Reading a minibinder's interface with an Rrf2 family regulator

A phenylalanine sits on a helix of the target, flanked by the positive charges of an arginine and a lysine. What should a binder set against such a surface? The target is an Rrf2 family transcriptional regulator from Planctomycetota, and the binder is a 63-residue minibinder. Every structure and binding outcome here is predicted by computation, not measured.

Target sequence: MNMKLTRASSYAIHAVAFMAQQKSNEKPMASHNIAAARTIPERFLLKVLKPLVSARVLHSVKGPNGGYRLAKAADKITLLEIVEAVDGPIRGVAPFEEEGNGPLNHKLEAICKKGAEAMRAQLEKVTVAELAAKK

Starting binder: SDEELAHLLNPEQRVAFEEFLSLAENGGSEEEVDAAFDRSLDAARTDEERDIAYDAYYRYLQQ

Co-folded model of the target and the binder:
Amino acid sequence: MNMKLTRASSYAIHAVAFMAQQKSNEKPMASHNIAAARTIPERFLLKVLKPLVSARVLHSVKGPNGGYRLAKAADKITLLEIVEAVDGPIRGVAPFEEEGNGPLNHKLEAICKKGAEAMRAQLEKVTVAELAAKK
Amino acid sequence: SDEELAHLLNPEQRVAFEEFLSLAENGGSEEEVDAAFDRSLDAARTDEERDIAYDAYYRYLQQ
């Protein structure tokens, strides 16, 4: 089994990390500049940034000098909240739909839930500031 | 294929997703394609359903 970021989450992380690498968060960054800097199709980027605004990872700013900026300091933005904003909650599920959930399926779901909790814990401890650092 | 993946989607999402695929394949305007994509994404209920929609949209933009 491979642990794999989705395309949407990977591009969301790259976009937010690029924004965090800038010297100031006071000036909004236009989506076309973010898209060009990371070689992301702008229409795709816009669809990915929308849930980040809804999750309050980003603020959108309207107007001719508008764009996006981080909604909070880069050291307060976790990978977990980016991934779950874009892909939805990380869950442990072992689907078995025949005649209720028998005891085996309950054990498998408990194992999958613990795996999901471990993945969430790893993503929660990594901040955008750490990813944006040039080391 | 994206047509095969449509069968994994919940019924509401599948309607919008198949609309998206048809518009994308048959030269629908950017506005029509994006609206169908947005409806498909808004109807998604699971991580997998969102992933299927996003990946199809990305592939459309790479054409």

The binder's third helix faces the target's Arg43 and Lys47, while its fourth runs from the target's Asp87 across that phenylalanine, Phe44. This design is our first running best.

What happens with R50L and D55E, both in the fourth helix? Predicted binding is far weaker. The binder's Arg50 lay against the target's Asp87 and hydrogen-bonded to its backbone, while Asp55 formed a salt bridge with the target's Arg7. The variant cannot be placed reliably, and either change could be responsible.

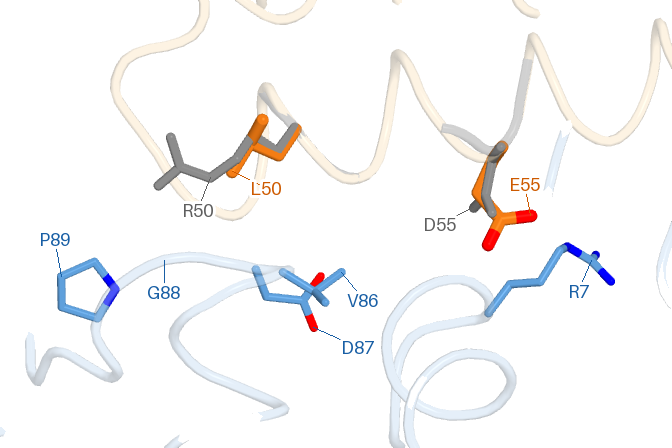
R50L and D55E overlaid on the earlier pose, with old side chains gray, new ones orange, and target residues including Arg7 and Asp87 blue. Throughout, dashed lines are the polar contacts of just the one model drawn; only those that persist from model to model count as bonds in the text.

How about exchanging two tyrosines of that helix, with Y57Q and Y60E? This variant comes out far behind in the prediction, with no dependable placement. Tyr57 covered the target's Arg43, Phe44 and Lys47, whereas Tyr60 only grazed Arg43. Losing the ring at 57 seems the likelier cause, though the pair cannot prove it.

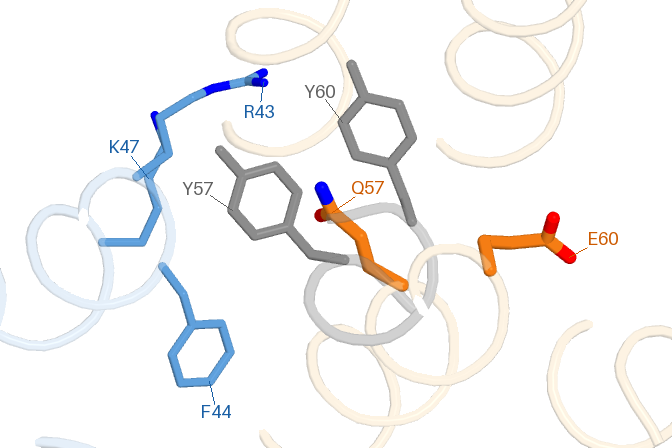
Y57Q and Y60E overlaid on the earlier pose, beside target Arg43, Phe44 and Lys47.

Does R50K alone make a difference? It is predicted to improve binding and becomes the running best. Lysine gives up the backbone hydrogen bond but keeps a positive charge against the target's Asp87. Elsewhere, the binder's Tyr60 now rests on the target's Arg43 and hydrogen-bonds to it, which may account for the gain.

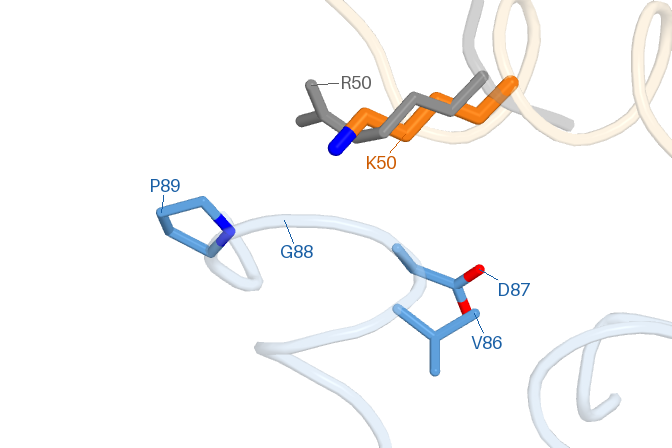
R50K beside target Val86, Asp87, Gly88 and Pro89.

What if we add D55Q and L61M along the fourth helix? The variant is predicted to bind worse. Neutral Gln55 loses the salt bridge to the target's Arg7, and Met61 reaches only Arg43, where leucine also met Pro41 and Phe44. A new salt bridge from the binder's Asp38 to the target's Lys50 apparently cannot compensate.

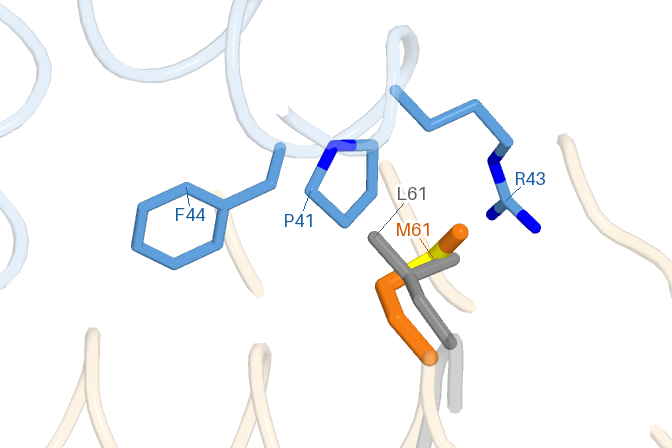
L61M beside target Pro41, Arg43 and Phe44.

How does the third helix take D34Q and F37E? Predicted binding is much weaker, and the complex becomes uncertain. Asp34 paired with the target's Arg43, and both original residues lay against Lys47. Moving the negative charge to position 37 evidently does not replace an acid and a ring in their original places.

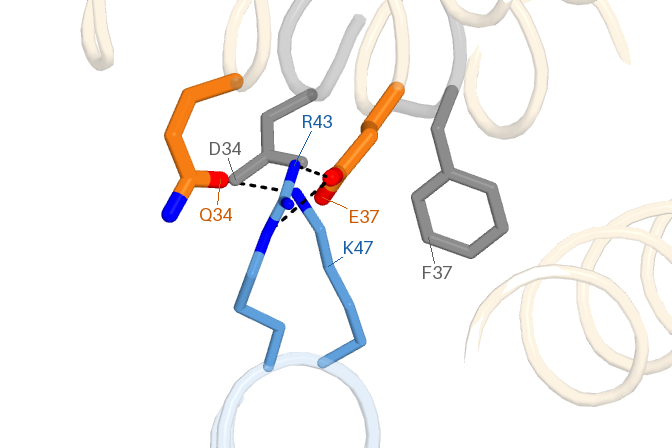
D34Q and F37E beside target Arg43 and Lys47.

Where do Y57L and Y58R leave us? Far behind in the prediction, without a trustworthy arrangement. Both tyrosines touched the target's Phe44, and Tyr58 also met Arg7, Pro41 and Tyr11, hydrogen-bonding to the last. Leucine offers no flat face, and arginine brings positive charge near Arg7, so either could plausibly hurt.

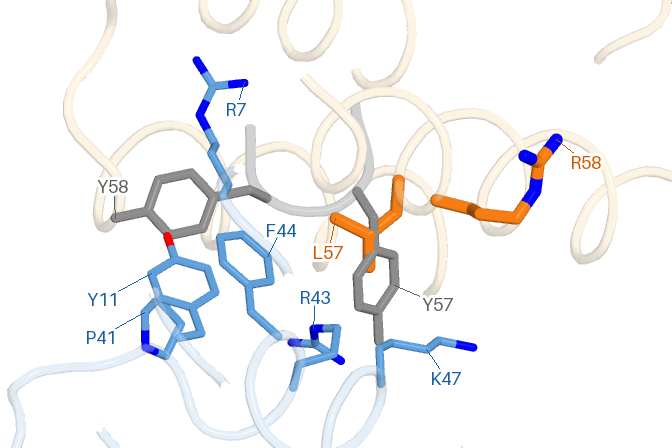
Y57L and Y58R among target Arg7, Tyr11, Pro41, Arg43, Phe44 and Lys47.

What follows from two charge reversals, E30K and R45E? They are predicted to impair binding severely, leaving no reliable fit. Glu30, in the third helix, formed a salt bridge with the target's Arg43, which lysine would probably repel. The binder's Arg45, in a loop, merely brushed the target's Arg91 and is the less obvious suspect.

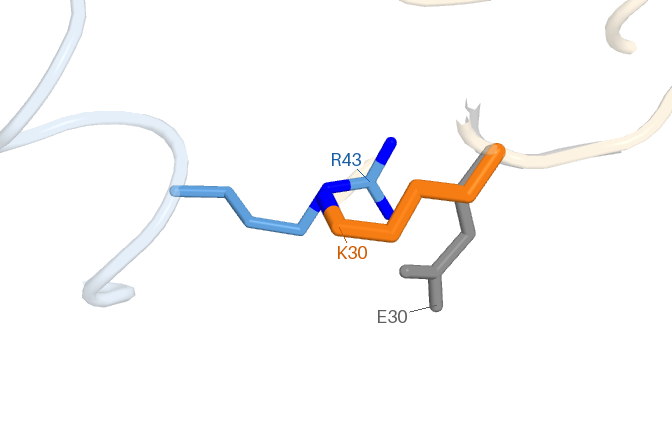
E30K overlaid on the earlier pose, beside target Arg43.

And F37L together with K50E? This variant is predicted to bind far worse, and its position on the target is unresolved. Leucine removes the ring that lay on the target's Lys47, while glutamate puts an acid beside the target's Asp87. Lost packing and charge repulsion are both reasonable explanations.

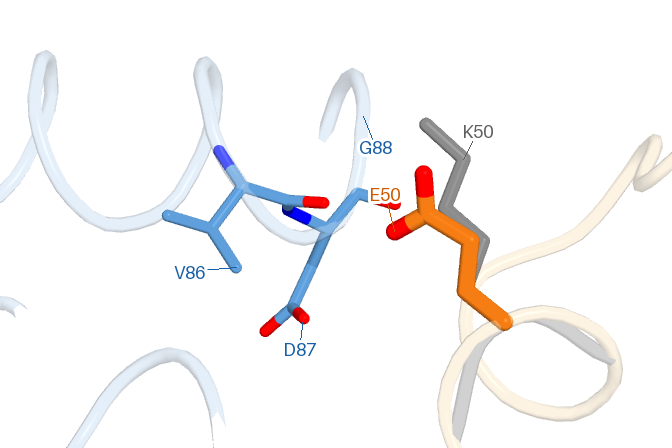
K50E overlaid on the earlier pose, beside target Val86, Asp87 and Gly88.

What would you expect of F37W with D47A? Predicted binding is stronger, and both changes join the running best. Trp37 stays on the target's Lys47, which gains a salt bridge from the binder's Asp34. Binder position 47 only skims the target's Asp87, before and after. A broader ring may steady the lysine, or removing an acid may ease repulsion.

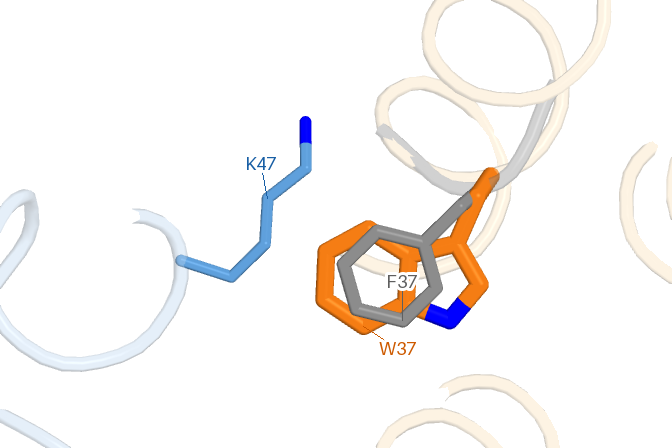
F37W beside target Lys47.

How do K50R and D51E fare in the fourth helix? They come out ahead in the prediction and are carried forward. Arg50 still lies against the target's Asp87 and hydrogen-bonds to the backbone of Val86. The longer Glu51 keeps contact with the target's Thr6 and reaches Lys4 for a salt bridge, although the binder's Asp55 loses its bridge to Arg7. Since lysine was earlier favored at 50, Glu51 may supply the gain, but it is never tested alone.

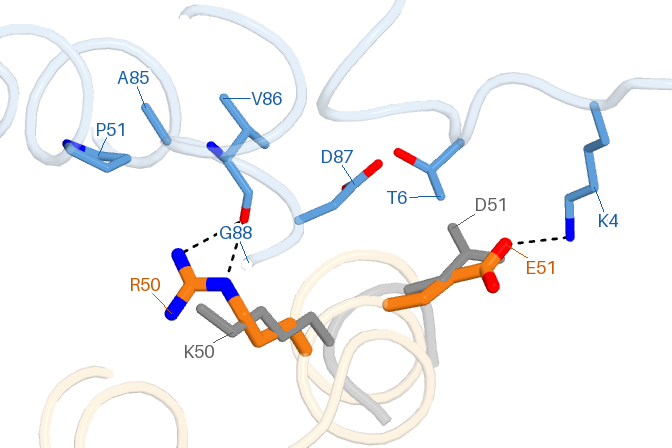
K50R and D51E with target residues including Lys4, Thr6, Val86 and Asp87.

What does a larger ring do in the middle of that helix, with Y54W? It is predicted to impair binding. Tryptophan meets the same target residues, Ala8, Phe44, Lys47, Val48 and Val86, but lacks tyrosine's hydrogen bond to the Lys47 backbone. The binder also loses Arg50's bond to Val86 and Tyr57's packing on Arg43, suggesting that the bulk disturbs the fit nearby.

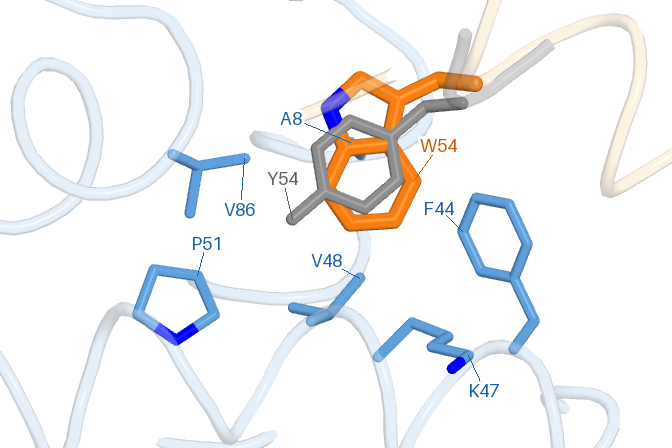
Y54W among target Ala8, Phe44, Lys47, Val48, Pro51 and Val86.

And a ring in the third helix, with D34Y? Predicted binding is far weaker, with no convincing placement. In the running best, Asp34 forms salt bridges with the target's Arg43 and Lys47. A bulky, neutral tyrosine cannot make them and may also crowd the space.

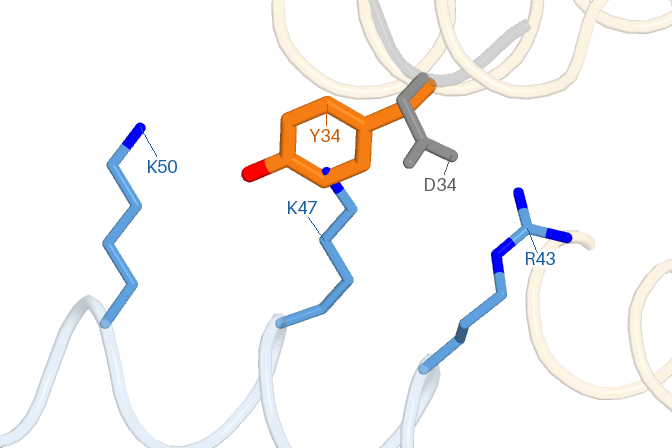
D34Y overlaid on the earlier pose, beside target Arg43, Lys47 and Lys50.

How does this positively charged site receive Y57D and Y58D? The variant falls far behind in the prediction and finds no clear position. The tyrosines covered the target's Phe44 and its neighbors, with Tyr57 by now hydrogen-bonding to Arg43. Short acids presumably cannot replace that broad surface, however complementary their charge looks.

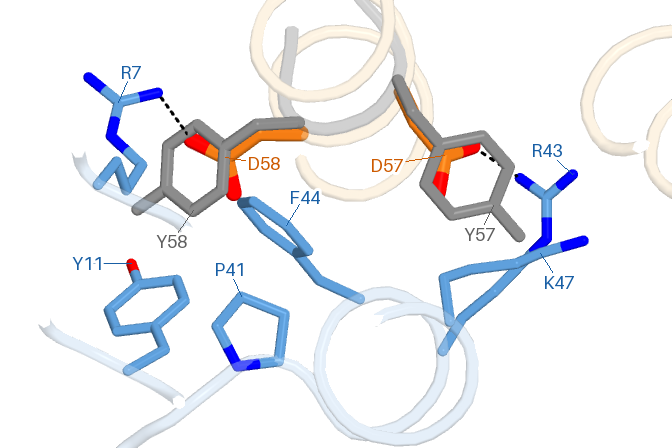
Y57D and Y58D among target Arg7, Tyr11, Pro41, Arg43, Phe44 and Lys47.

Does lengthening an acid in the third helix, with D38E, matter? Predicted binding is about the same, so Asp38 stays. Glutamate keeps the salt bridge to the target's Lys47 and adds another to the target's Lys50. The contacts alone do not explain why this brings no advantage.

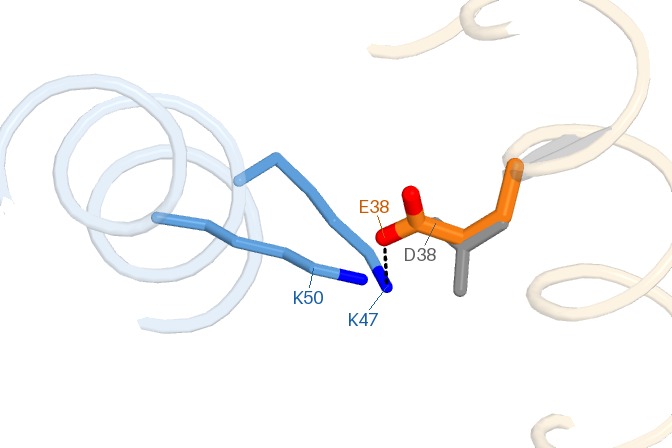
D38E beside target Lys47 and Lys50.

What about W37F paired with Y58E? The variant is predicted to bind much worse. Phe37 still rests on the target's Lys47. Glu58 forms a salt bridge with the target's Arg7, hydrogen-bonds to Tyr11 and touches Phe44, but no longer packs against Tyr11 or Pro41. The new polar contacts seem unable to repay the aromatic surface lost across the two positions.

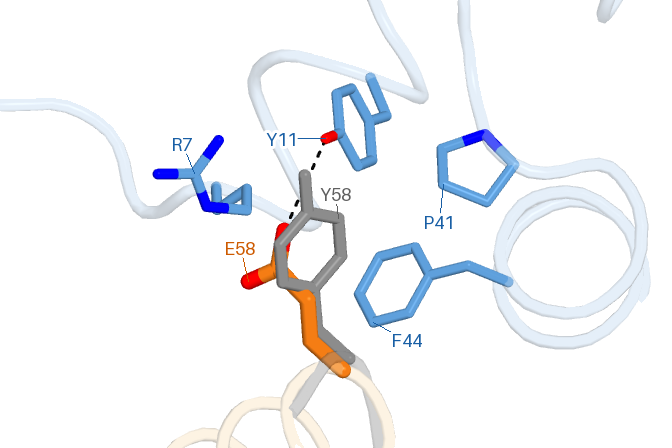
Y58E among target Arg7, Tyr11, Pro41 and Phe44.

What if only the hydroxyl goes, with Y58F? The prediction is essentially level, and the running best keeps Tyr58. Phenylalanine meets the target's Arg7, Tyr11, Pro41 and Phe44 just as tyrosine does, which suggests that the ring does the work here.

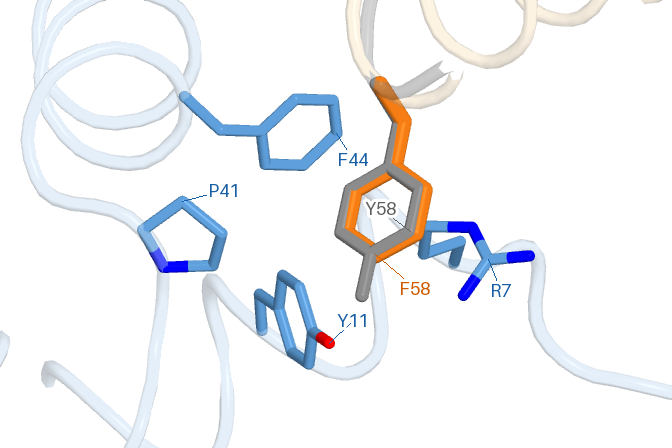
Y58F among target Arg7, Tyr11, Pro41 and Phe44.

The best design overall carries F37W, D47A and D51E, with position 50 back at arginine. It is predicted to bind far better than the start, through a confidently modelled interface.

Final binder: SDEELAHLLNPEQRVAFEEFLSLAENGGSEEEVDAAWDRSLDAARTAEEREIAYDAYYRYLQQ

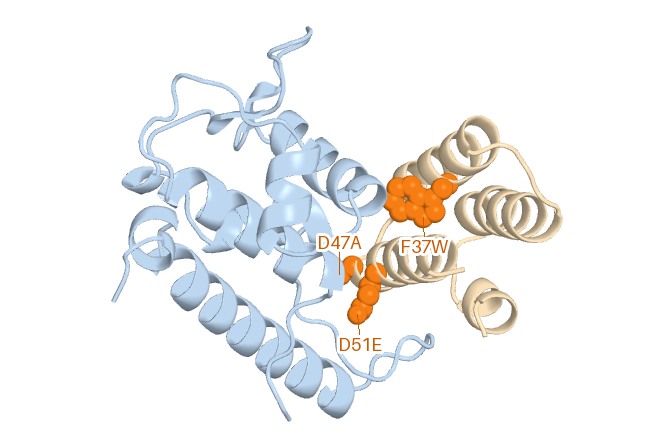
The whole final complex, with the target pale blue, the binder pale orange, and side chains that differ from the start as orange spheres.

So what does this target want from a binder? The predictions favor aromatic rings at binder positions 54, 57 and 58 around the target's Phe44, with Leu61 alongside. Tyrosine is preferred to tryptophan at 54, while tyrosine and phenylalanine both suit 58. They also favor acids at 30, 34 and 38 facing the target's Arg43 and Lys47, and a broad ring at 37. At the other end, they favor a positive side chain at 50 against the target's Asp87, accompanied by alanine at 47 and a glutamate at 51 that reaches the target's Lys4.

Several of these preferences rest on paired changes and remain inferences. Within that limit, the predictions argue against trading the central rings for charged or smaller side chains, removing the acids that face Arg43, or giving up the positive charge beside Asp87.